Researcher: How can a nanobody cover a site where hydrophobic side chains lie among charges of both signs? The target is the bacterial ribonuclease VapC.

Target sequence: MTLVDAGPLVALNYARDVHHEVAVATLDTLALPLLTTWPVLAEAMHLVGRVDGWASQRRLWRLVEEGHLETAAPSPAAVERMPKLMGKYADRPMDLGDASLVALAEERDERRIFTFDADFLVYRLGGRRAFEVVPD

Starting nanobody: QLQLVETGGGLVKPGGSLRLSCVVSGFTFSLATLAWVRQAPGKELEWVSSIRNFIGITYYEDSVKGRFTISTDNAKNTLYLQMSSLKPEDTAVYYCARYDYALGVLSYWGQGTQVTVSS

Modeller: It has to bury nonpolar surface, mostly on helices, without leaving charged groups short of water or partners. The structures and binding outcomes here are all predictions, with no measurements behind them. Numbering is sequential along each chain, not by an antibody scheme. Each candidate is made from and compared with the template, the best design so far.

Researcher: What do Leu31→Phe in the binder's CDR1 and Tyr99→Met in CDR3 do?

Modeller: They give a poorer predicted binder. Leu31 rests against target His68, while Tyr99 has no consistent partner. The candidate cannot be placed reliably, so contacts do not reveal which substitution is responsible.

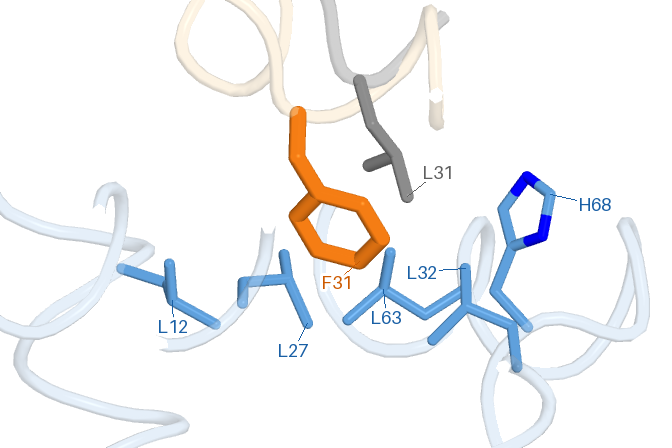
Leu31→Phe, with the old side chain gray, the new one orange, and target residues including Leu32 and His68 blue. Only one of the repeated predictions is pictured each time, with dashes for its possible hydrogen bonds; the text goes by what most predictions agree on, which may be fewer bonds.

Researcher: And Tyr101→Asn in CDR3?

Modeller: This is a better predicted binder and becomes the template. Asn101 preserves the packing against target Val24, Ala25 and Asp28 and the backbone hydrogen bond to Asp28. It adds another hydrogen bond to Asp28, plausibly because an amide suits a carboxylate. Binder Arg52 also gains contact with target Val24.

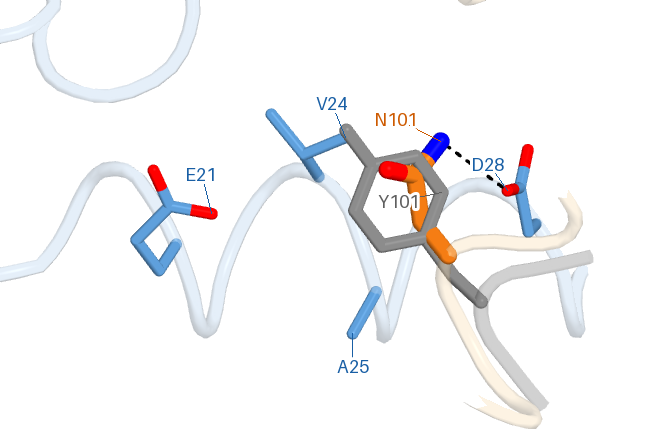
Tyr101→Asn beside target Val24, Ala25 and Asp28.

Researcher: What about its neighbor, Asp100→Asn?

Modeller: Predicted binding is essentially unchanged, so the template keeps Asp100. The substitution removes a negative charge near target Asp28, but Asn100 only grazes that residue. The apparent repulsion probably costs little.

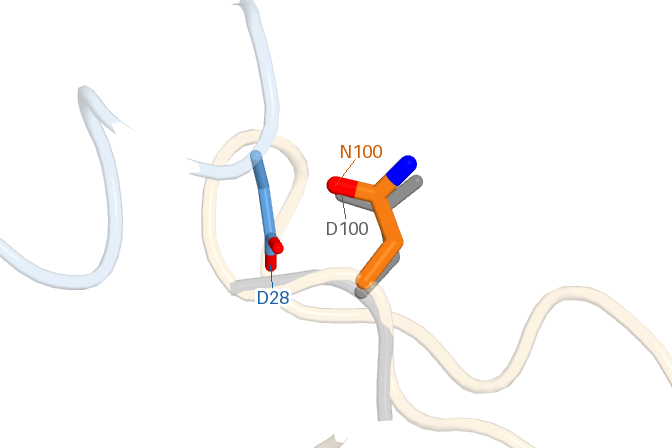
Asp100→Asn with target Asp28.

Researcher: Suppose Ile55→Leu in CDR2 comes with Tyr99→His and Asp100→Glu?

Modeller: The result is a far poorer predicted binder. Leu55 meets target Asn13, Ala15 and Arg59, as isoleucine does, while His99 and Glu100 offer little contact. Elsewhere, binder Arg52 and Asn101 lose their packing against target Val24, and Asn101 loses its backbone hydrogen bond to target Asp28. Those indirect losses may explain the drop, though no single substitution can be blamed.

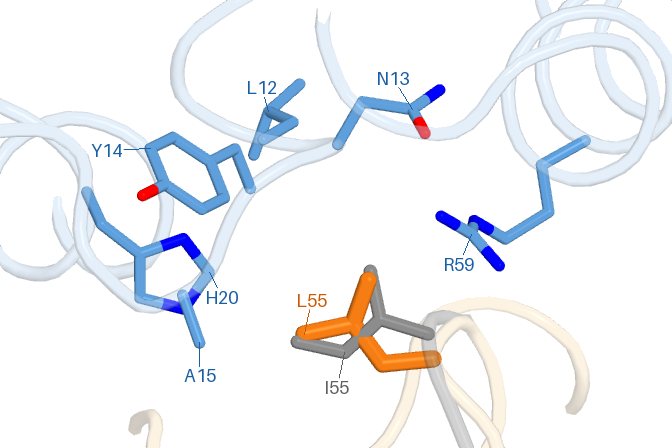
Ile55→Leu near target Asn13, Ala15 and Arg59.

Researcher: How do Thr28→Ser, Ile55→Trp and Tyr99→Phe fare?

Modeller: Together they make a poorer predicted binder. In CDR1, Ser28 gives up threonine's contacts with target Leu32 and His68. Trp55 reaches target Leu12 and Leu63, while binder Phe54 shifts from target Leu12 and Arg59 to Arg62 and His68, suggesting that the larger ring displaces it. Phe99 stays peripheral.

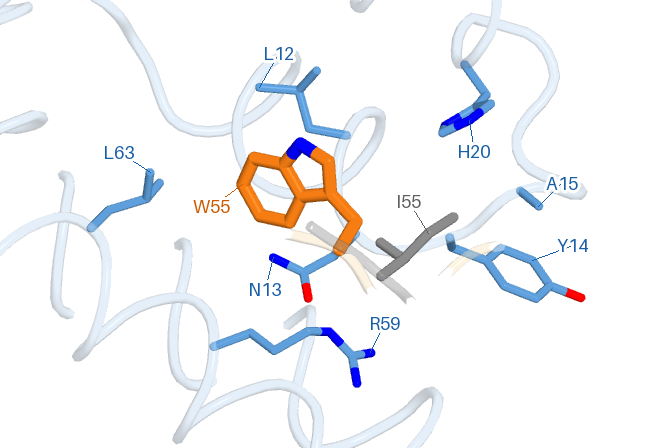
Ile55→Trp among target Leu12, Asn13, Arg59 and Leu63.

Researcher: What of Ser30→Arg, Tyr99→Arg and Asp100→Asn?

Modeller: That candidate is a better predicted binder, and all three substitutions enter the template. In CDR1, Ser30 hydrogen-bonds to target Glu66 and His68. Arg30 instead lies along target Arg62 and Glu66, forming a salt bridge with the glutamate that may outweigh repulsion from Arg62. Positions 99 and 100 only brush target Asp28, but Arg30's contribution is not isolated.

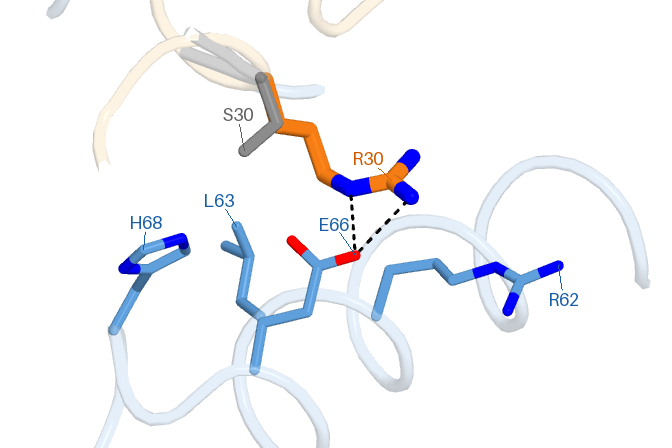
Ser30→Arg beside target Arg62, Glu66 and His68.

Researcher: What happens with Phe54→Leu in CDR2?

Modeller: It yields a much poorer predicted binder. Phe54 nestles against target Leu12, Asn13, Arg59 and Leu63, and with leucine no dependable binding arrangement emerges. Hydrophobicity alone seems insufficient, so the ring's breadth probably matters.

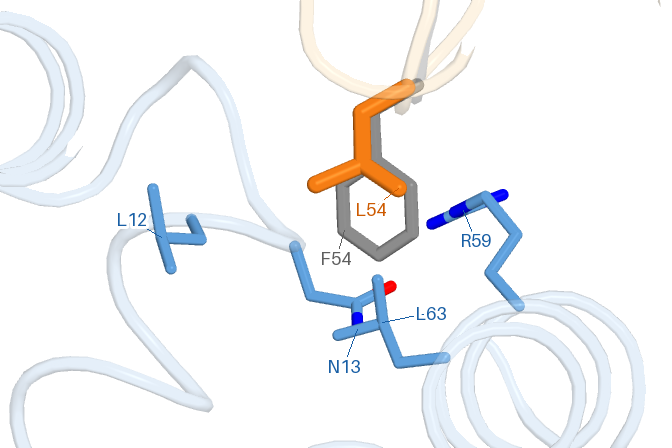
Phe54→Leu among target Leu12, Asn13, Arg59 and Leu63.

Researcher: And Arg52→Tyr and Ile57→Leu in CDR2, with Asn101→Met?

Modeller: This too is a far poorer predicted binder. In the template, Arg52 hydrogen-bonds to target His20 and pairs with Glu21, Ile57 skims target Ala15, and Asn101 bonds to target Asp28. Methionine cannot reproduce an amide's hydrogen bonding, but the candidate's placement is uncertain, and so is the cause.

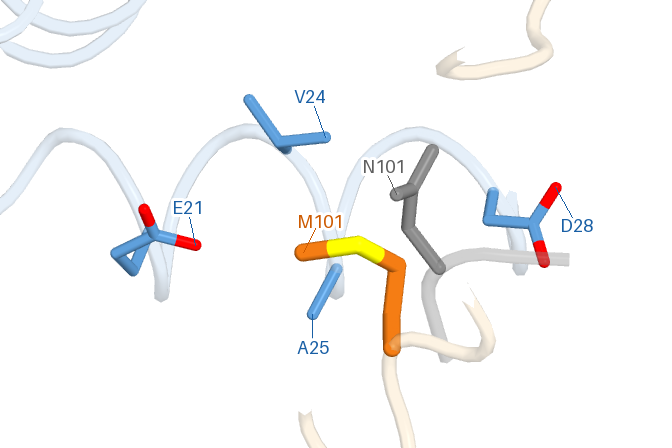
Asn101→Met near target Val24, Ala25 and Asp28.

Researcher: How about Phe27→His in CDR1 with Phe54→Gln?

Modeller: A much poorer predicted binder results, with no trustworthy model of the complex. Phe27 hardly reaches target His68, so losing Phe54's ring beside the target leucines is the likelier cause, consistent with Phe54→Leu. An effect of His27 remains possible.

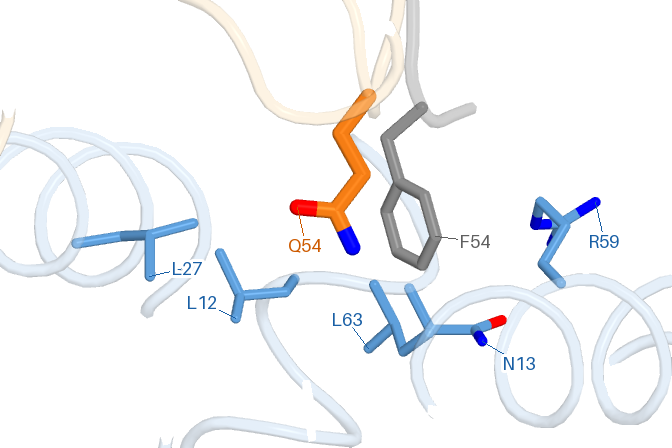
Phe54→Gln with target Leu12, Arg59 and Leu63.

Researcher: What follows from Leu31→Thr, Asn100→Asp and Ala102→Gly?

Modeller: They produce a far poorer predicted binder. The template's Leu31 sits against target Leu27 and Leu63, while Asn100 and Ala102 make only glancing contact around target Asp28. Reduced hydrophobic packing, a restored negative charge or a looser CDR3 could contribute, but the complex is too uncertain to tell.

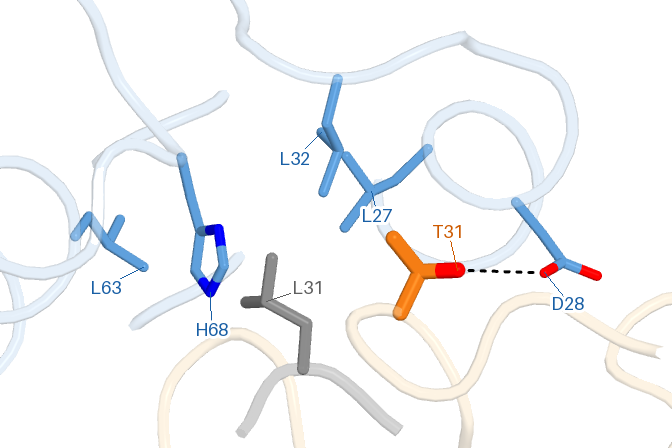
Leu31→Thr near target Leu27, Leu32 and Leu63.

Researcher: What does Ile55→Ala do?

Modeller: It makes the nanobody a much poorer predicted binder. Ile55 spans target Asn13, Ala15 and Arg59, whereas alanine reaches only Asn13. Binder Ile57 settles against target Ala15, apparently without making up for the lost packing.

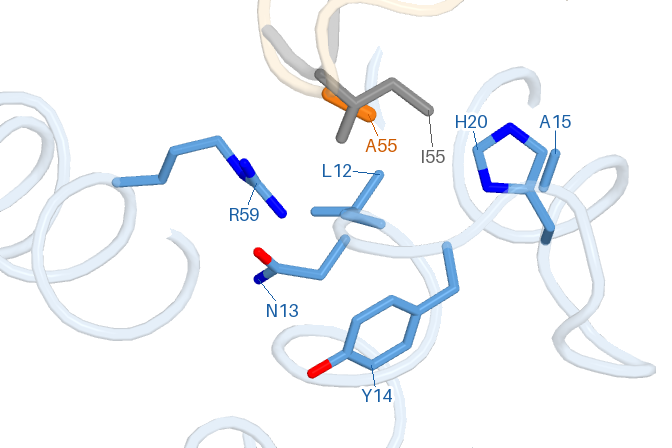
Ile55→Ala beside target Asn13, Ala15 and Arg59.

Researcher: And Ile57→Thr?

Modeller: That is a far poorer predicted binder as well. Either side chain merely grazes target Ala15, so the contacts do not explain the result.

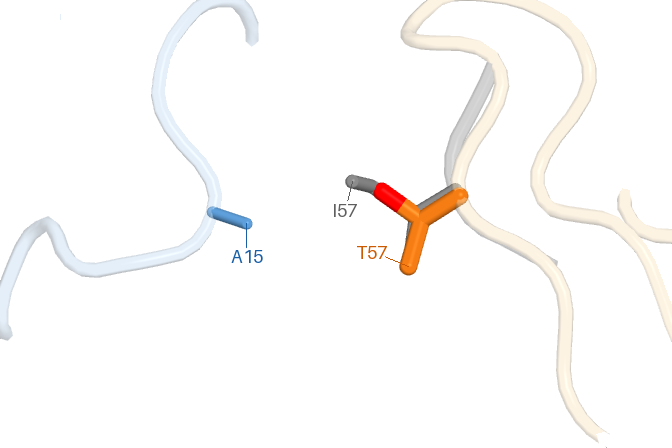
Ile57→Thr with target Ala15.

Researcher: Suppose Arg52→Phe accompanies Ile55→Ala?

Modeller: The pair gives a better predicted binder, which becomes the template. Phe52 trades arginine's hydrogen bond and salt bridge for packing against target Leu12, His20 and Val24. Ala55 touches target Asn13 and gains a backbone hydrogen bond to Arg59. Binder Leu31 and Ile57 also pick up packing with target Leu32 and Ala15, respectively. Since Ile55→Ala alone is strongly unfavorable, Phe52 makes the difference in this background, probably by covering nonpolar surface. Whether alanine beats isoleucine alongside Phe52 is unknown.

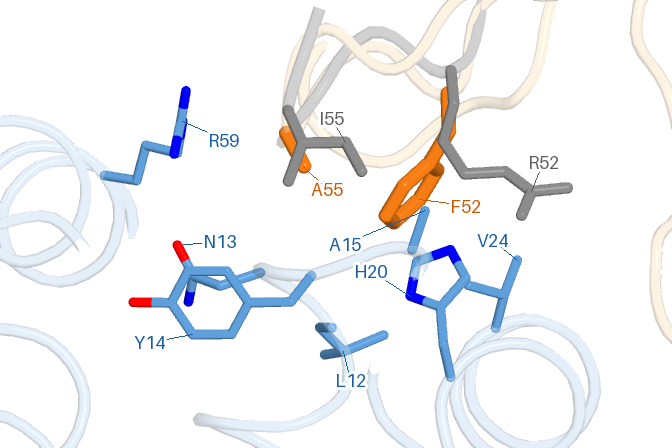
Arg52→Phe and Ile55→Ala among target Leu12, Asn13, His20, Val24 and Arg59.

Researcher: How does Ile57→Thr behave on this template?

Modeller: The candidate is a poorer predicted binder. Thr57 retains contact with target Ala15, but binder Asn101 loses its packing against target Asp28. Threonine is disfavored in both backgrounds, though the local contacts do not show why.

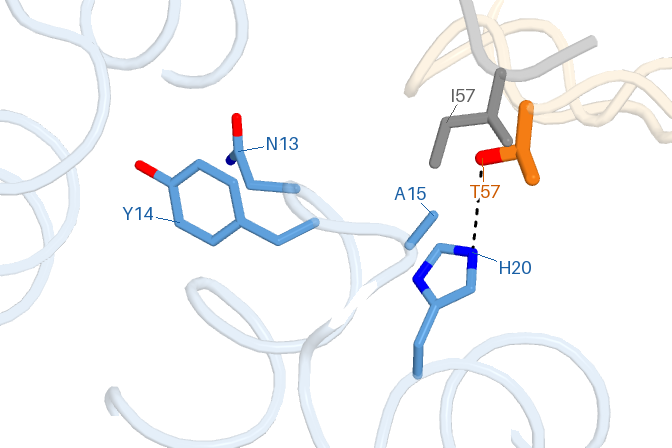
Ile57→Thr near target Asn13, Ala15 and His20.

Researcher: What about Ala55→Trp, Tyr59→Ile and Asn101→Glu?

Modeller: Combined, they make a far poorer predicted binder, with no reliable placement. Tryptophan may crowd the spot where Ala55 meets target Asn13 and Arg59, and glutamate would put a negative charge where Asn101 bonds to target Asp28. Binder Tyr59 in CDR2 has only slight contact with target Ala15 and His20 to lose. These effects cannot be separated.

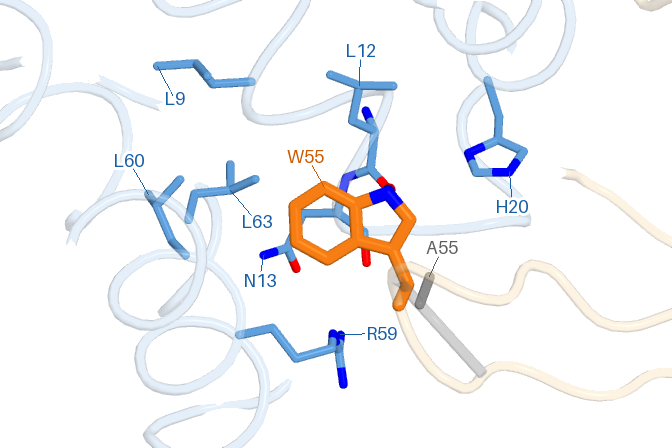
Ala55→Trp among target Leu12, Asn13, Arg59 and Leu63.

Researcher: Which design is best overall?

Modeller: The one carrying Ser30→Arg, Arg52→Phe, Ile55→Ala, Tyr99→Arg, Asp100→Asn and Tyr101→Asn. It is a far better predicted binder than the start, with a confidently modelled interface.

Final sequence: QLQLVETGGGLVKPGGSLRLSCVVSGFTFRLATLAWVRQAPGKELEWVSSIFNFAGITYYEDSVKGRFTISTDNAKNTLYLQMSSLKPEDTAVYYCARRNNALGVLSYWGQGTQVTVSS

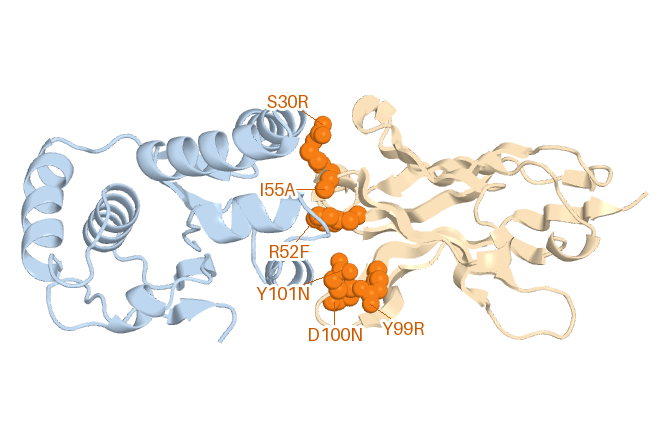
The whole final complex, with the target pale blue, the binder pale orange, and side chains that differ from the start as orange spheres.

Researcher: What does this target want from a binder?

Modeller: The predictions favor hydrophobic packing flanked by matched polar groups. Binder Phe52 and Phe54 lay aromatic rings across target Leu12, His20, Val24 and Leu63, while binder Thr28 and Leu31 cover the area around target Leu32 and His68. Binder Arg30 pairs with target Glu66, and target Asp28 takes a salt bridge from binder Arg98 and hydrogen bonds from Asn101. In the binder, position 57 favors isoleucine over threonine, and alanine at 55 is acceptable with Phe52 but not with Arg52.

The predictions argue against giving up the ring at 54. Less certainly, because these substitutions come in groups, they also disfavor tryptophan at 55, phenylalanine or threonine at 31, and methionine or glutamate at 101.